# Minibinder design against RNA 2',3'-cyclic phosphodiesterase

The target is RNA 2',3'-cyclic phosphodiesterase from Betaproteobacteria.

Target sequence: MSSTTSTSPVATARLFIGLWPDDEVRAALLAHREDWRWPPSAVWMAPQRLHMTMHFLGMVPRDRVPLLRQALKLAVVPFDLSLDHGEVWHGGVAVLRPSEVPAALNALHDRLARALELIEQPTVRPELKPHLTLARHAQGALPPKRSAKIHWRVARYALVESIQQPPSRYEVLQEYG

Starting binder: QEESEEDDELRELREYRREQKETNAMFEKLFYAMMDGKSSDEELEKELSKLSDDQLDMFLDQFGLDDDDDDDDDQ

All structures and rankings here are predictions of interface quality, and none has been checked by experiment.

## The first helix and the target's loops

Y16W/M35S changes two sites in the binder's first helix. Tyr16 lies along the target's Met59, Val60 and Pro61, hydrogen-bonding to the Met59 backbone and Gln121, while Met35 rests against the target's Trp89 and Lys129. The variant ranks higher than the start and becomes the template. Trp16 keeps the backbone bond and reaches the target's Arg64 and Pro122, and Ser35 adds hydrogen bonds to Lys129. Either the broader ring or the new polar contacts could be responsible.

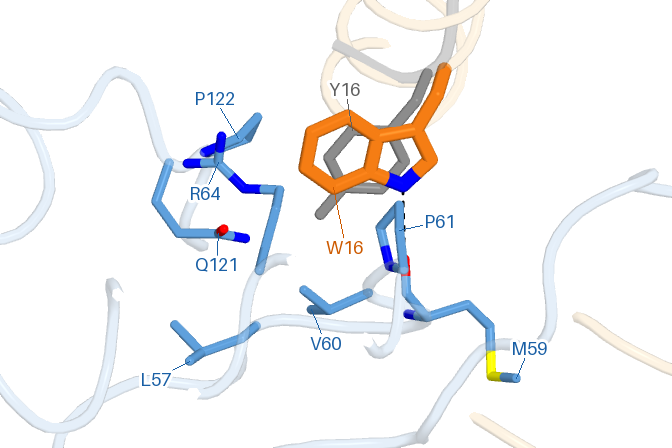
Y16W beside the target's Met59, Pro61, Arg64 and Pro122, with the old side chain gray, the new one orange and target residues blue. In every panel, a dashed line is a polar contact in that particular model; the text goes by what most predictions agree on, which may be fewer bonds.

In F27Y/Y32L/L44K/D68E, the first three residues replaced touch the target's Phe56 and Val124, Pro126, and His90, respectively; the binder's Asp68 only grazes the target's Arg136. This variant scores far below the template. Glu68 gains contact with the target's Val43 and Arg136, but Tyr27 loses Val124, Leu32 shifts to Lys129, and Lys44 stays by His90. Adding polarity at two hydrophobic contacts may be the cost.

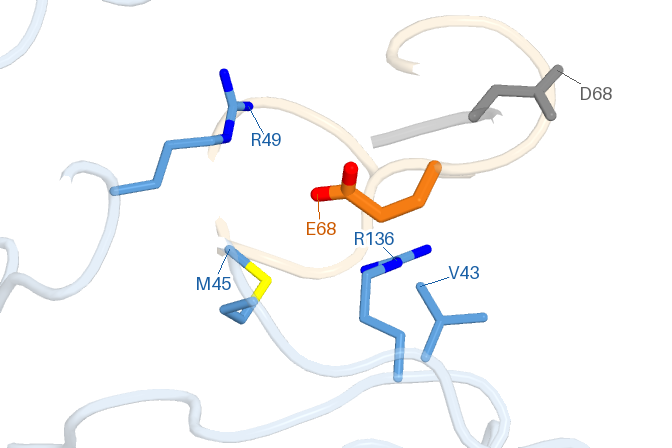
D68E with the target's Val43, Met45, Arg49 and Arg136.

## The third helix and its surroundings

S40T/M58Q/Q62L/D74L alters two third-helix residues: Met58, against the target's Arg14, Gly58 and Met59, and Gln62, against its Phe56. The binder's Ser40 and Asp74 have no lasting contacts. The variant ranks higher, and all four mutations enter the template. Gln58 retains the Arg14 and Met59 contacts, Thr40 brushes the target's His90, and Leu74 remains free. Leu62 gives Phe56 a nonpolar partner, a plausible but unisolated source of the gain.

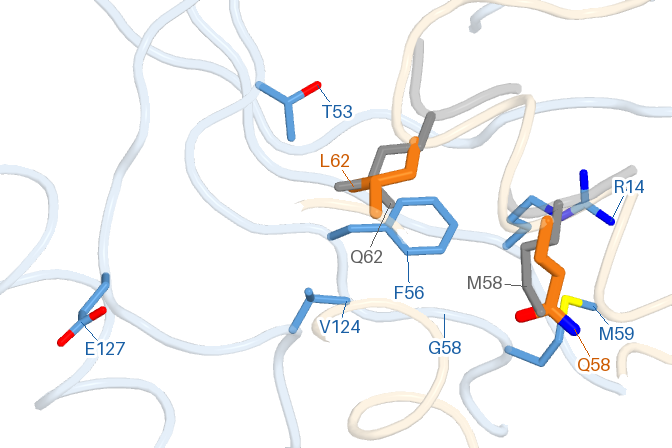
M58Q and Q62L near the target's Arg14, Phe56 and Met59.

E5D/K21R/D57F/Q58K replaces the binder's uninvolved Glu5, Lys21 on the target's Pro122, Asp57 in a salt bridge with the target's Arg14, and Gln58 beside Arg14 and Met59. The result ranks far lower. Positions 21 and 58 keep their neighbors and Asp5 stays free, but Phe57 only skims the target's Arg14 and Gln164. Removing an acid while placing a lysine next to that arginine probably makes the local charge unfavorable.

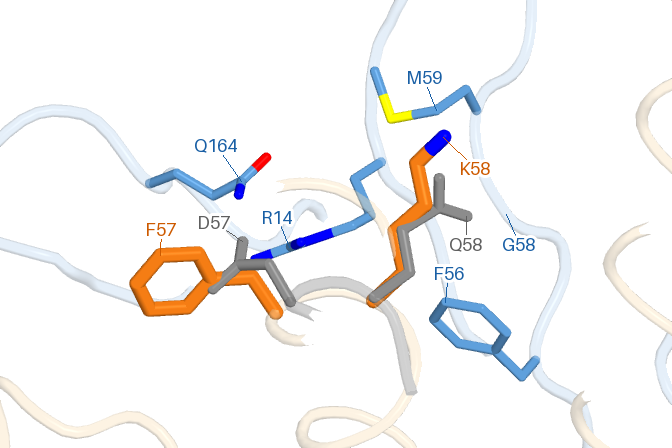
Q58K and D57F around the target's Arg14, Met59 and Gln164.

D41Y/D67Q removes the hydrogen bond from the binder's Asp41 to the target's His90 and changes Asp67, which lightly touches the target's Arg136 and His137. It scores about level with the template, which is kept. Tyr41 finds no stable partner and Gln67 remains marginal, suggesting that the lost bond matters little.

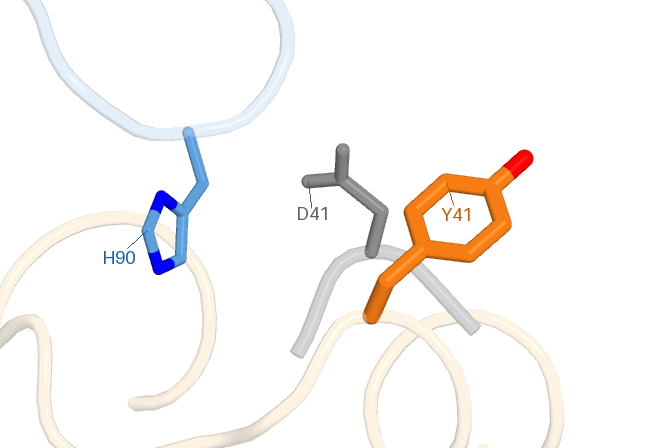
D41Y next to the target's His90.

Q20M/D57Y changes the binder's Gln20, which leans on the target's Pro122, together with Asp57, the partner of the target's Arg14. This pair ranks lower. Met20 adds contact with the target's Gly58, but Tyr57 hardly reaches Arg14. The missing salt bridge may outweigh the extra packing.

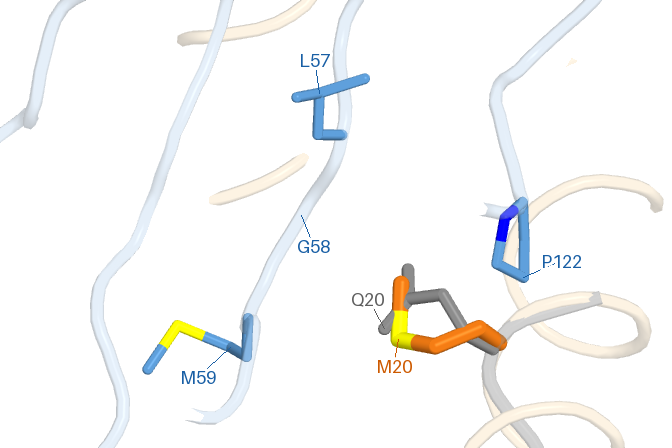
Q20M near the target's Gly58 and Pro122.

## Charged contacts along the helices

R17Y/M34K acts on the binder's Arg17, which pairs with the target's Glu120 and touches Pro122 despite the like charge of Arg64 nearby. Met34 lies against the target's His90, linked to it backbone to backbone. The variant scores below the template. Tyr17 preserves the packing but loses the salt bridge and a hydrogen bond to Glu120, while Lys34 gains a bond to the His90 backbone. The ion pair may be worth more than relief from Arg64, though burying a lysine could also hurt.

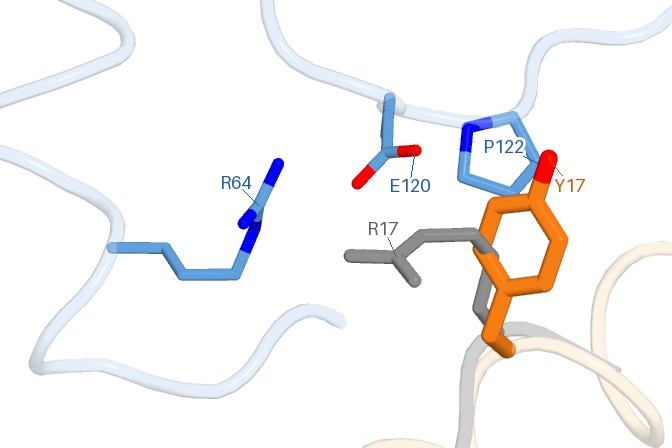
R17Y among the target's Arg64, Glu120 and Pro122.

In L13R/D57W, the binder gives up Leu13, at the fringe of the target's Arg64, and the Asp57 salt bridge to the target's Arg14. The ranking is lower. Arg13 brings a positive charge close to Arg64, and Trp57 contacts the target's Gln164 instead. Repulsion and the lost pairing could both contribute, even though the binder's Asp66 now pairs with Arg14.

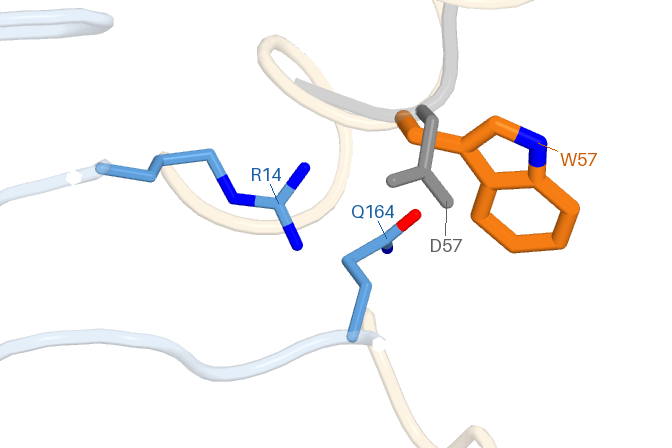
D57W with the target's Arg14 and Gln164.

Q20K/E28Q/S35K/L65F spans much of the interface. Gln20 touches the target's Pro122, Glu28 skirts its Val124 to Pro126, Ser35 meets its Trp89 and bonds to Lys129, and Leu65 contacts its Val93. The variant falls far below the template. The prediction cannot place the binder reliably, so no new contacts can be read. A lysine at 35 facing Lys129 is one possible cause.

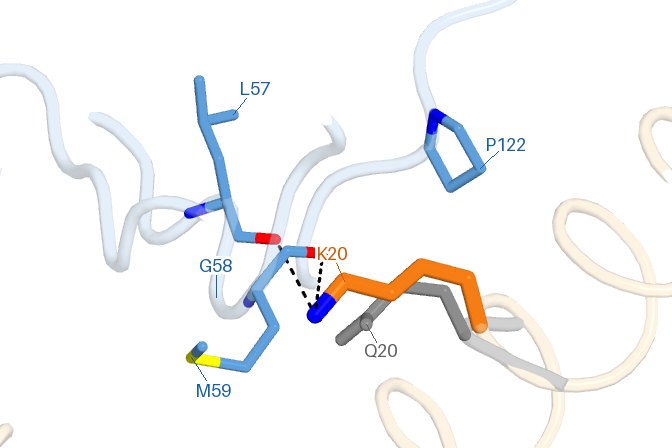
Q20K with the target's Leu57, Gly58, Met59 and Pro122.

## The target's strands and adjoining loops

L44Y/D61V replaces the binder's Leu44, against the target's His90, and Asp61, which forms a salt bridge with the target's Arg14 and a hydrogen bond with Ser162. It ranks higher and is carried forward as the template. Tyr44 covers the target's His90 and Gly91, while Val61 nestles against its Arg14, Phe16 and Phe56. Asp57 also loses its salt bridge, yet the binder's Asp66 pairs with Arg14 in this design. Hydrophobic coverage of the two phenylalanines may more than repay the lost polar contacts, although Tyr44 could share the credit.

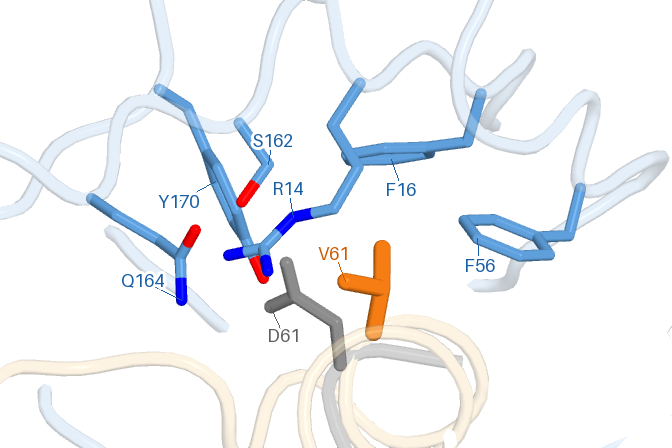
D61V beside the target's Arg14, Phe16, Phe56 and Ser162.

F63Y/G64Q changes the end of the binder's third helix. Phe63 sits among the target's Trp89, Val93 and His131, and the Gly64 backbone bonds to the target's Arg49. The variant scores below the template. Tyr63 keeps only His131, Gln64 trades the Arg49 bond for contacts with the target's Met45, His51 and Thr133, and the binder's Val61 loses both phenylalanines. The added bulk seems to unseat this segment.

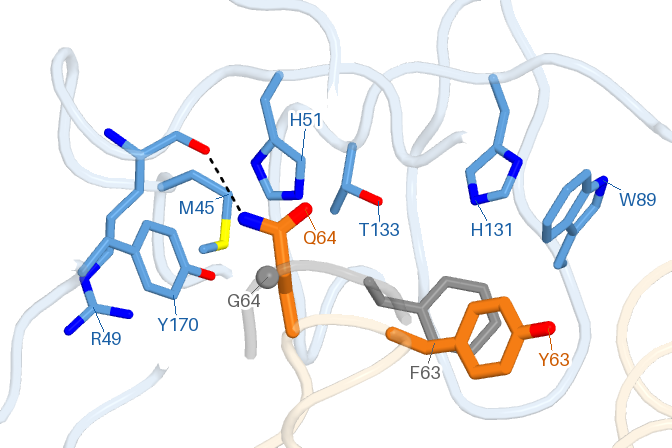
G64Q and F63Y near the target's Arg49, His51, Trp89, His131 and Thr133.

L13F/S35E/T40S/L65F alters Leu13 on the target's Arg64, Ser35 on its Trp89 and Lys129, Thr40 at the edge of its His90, and Leu65 on its Met45 and Arg136. This combination ranks lower. Phe13 adds the target's Glu120, Phe65 adds Val93, Glu35 forms salt bridges with Arg97 and Lys129, and Ser40 changes little. The binder loses its backbone bond at 35 and the contact of Asp66 with the target's Tyr170, but the contacts do not clearly explain the drop.

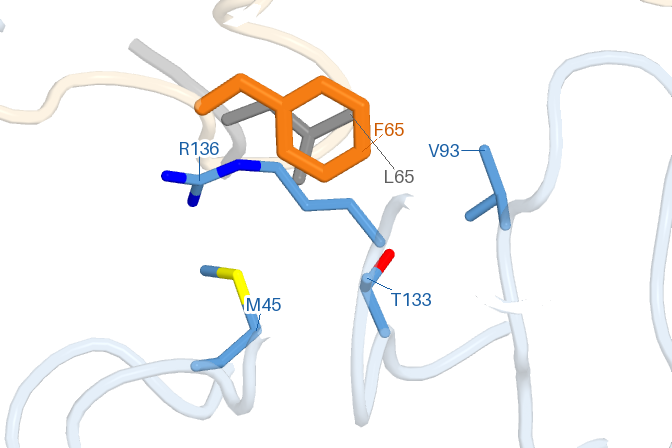
L65F with the target's Met45, Val93 and Arg136.

L13A/E28R/F63W/D69E affects Leu13 on the target's Arg64 and Phe63 in the target's Trp89, Val93 and His131 pocket. The binder's Glu28 touches the target's Val124 and bonds to the Arg125 backbone, and Asp69 pairs with the target's Arg136. The variant scores far below the template. Ala13 and Glu69 lose their partners, Arg28 makes only glancing contact, and Trp63 no longer meets Val93. These losses probably add up.

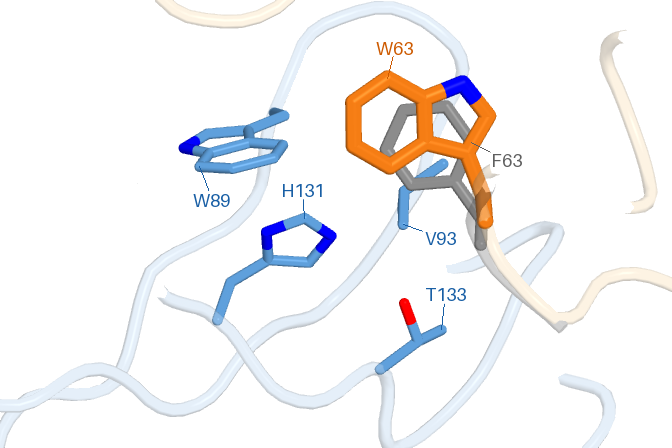
F63W among the target's Trp89, Val93, His131 and Thr133.

D54E/D57S changes the binder's Asp54, which has no regular partner, and Asp57, now only weakly touching the target's Arg14. Its rank is essentially unchanged, and the template stays. Glu54 remains free, while Ser57 hydrogen-bonds to the target's Arg14 and Gln164. With its salt bridge already gone, position 57 apparently has little need for a charge.

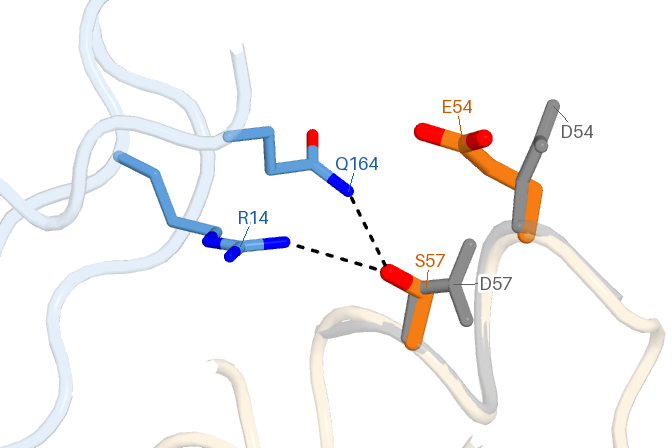
D57S and D54E near the target's Arg14 and Gln164.

## Helix faces and the acidic tail

Q20P/D72Q replaces the binder's Gln20, on the target's Pro122, and Asp72, which brushes the target's His137. It ranks far lower. Pro20 still touches Pro122 and Gln72 bonds to the backbone of the target's Trp44, but the binder's Lys21 loses Pro122. Proline cannot donate a backbone hydrogen bond and likely distorts the first helix.

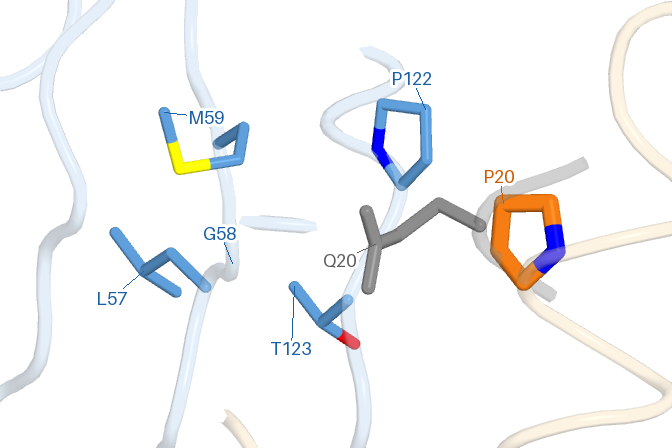
Q20P beside the target's Met59, Pro122 and Thr123.

F27A/F31L/M34E/L62F changes four hydrophobic binder residues. Phe27 touches the target's Phe56 and Val124, Phe31 its Trp89, Lys129 and His131, Met34 its His90, and Leu62 its Phe56 and Thr53. The variant scores far below the template. No dependable binding arrangement emerges. Shrinking two aromatics and introducing a charge probably dismantles the central packing, though no single mutation can be blamed.

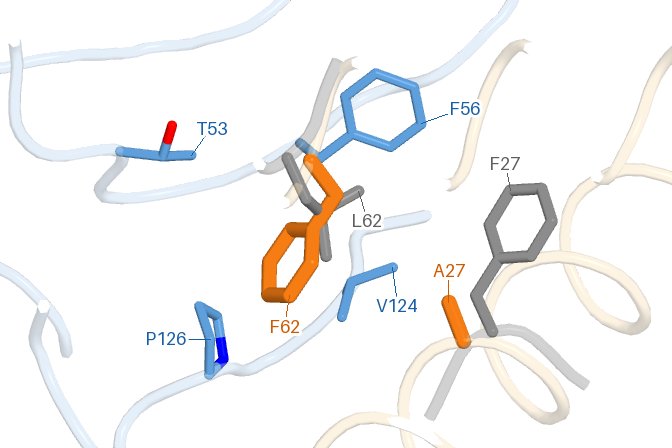
L62F and F27A with the target's Thr53, Phe56 and Val124.

## What the target favors

The best design combines Y16W/M35S, S40T/M58Q/Q62L/D74L and L44Y/D61V. It ranks far higher than the start, with a confidently predicted interface.

Best binder: QEESEEDDELRELREWRREQKETNAMFEKLFYAMSDGKSTDEEYEKELSKLSDDQLDQFLVLFGLDDDDDDDDLQ

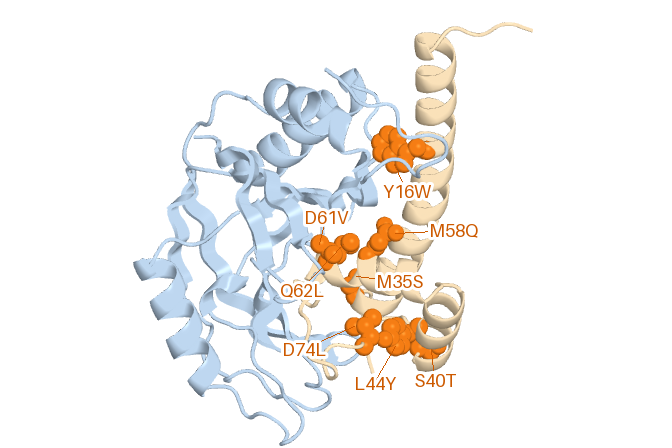
The whole complex, with the target pale blue, the binder pale orange and side chains that differ from the start as orange spheres.

The predictions favor a hydrophobic center: binder Phe27, Val61 and Leu62 around the target's Phe56, and binder Phe31 and Phe63 against its Trp89 and His131. On one flank, they favor a broad aromatic at binder position 16 between the target's Pro61 and Pro122, supported by leucine at 13, arginine at 17 for the target's Glu120, and glutamine at 20. On the other, binder Met34, a small polar residue at 35 and tyrosine at 44 suit the target's Trp89, His90 and Lys129 region. The binder's flexible Gly64 leads into an acidic tail, where Asp66, Asp67 and Asp69 meet the target's Arg14, Arg49 and Arg136.

The predictions disfavor positive charges facing the target's Arg14, Arg64 or Lys129, proline within the first helix, smaller side chains at binder positions 27 and 31, and larger ones at 63 to 65. Aromatics at 57 also fare poorly while Asp57 holds its salt bridge. Every variant carries several mutations, so these preferences are inferred from combinations.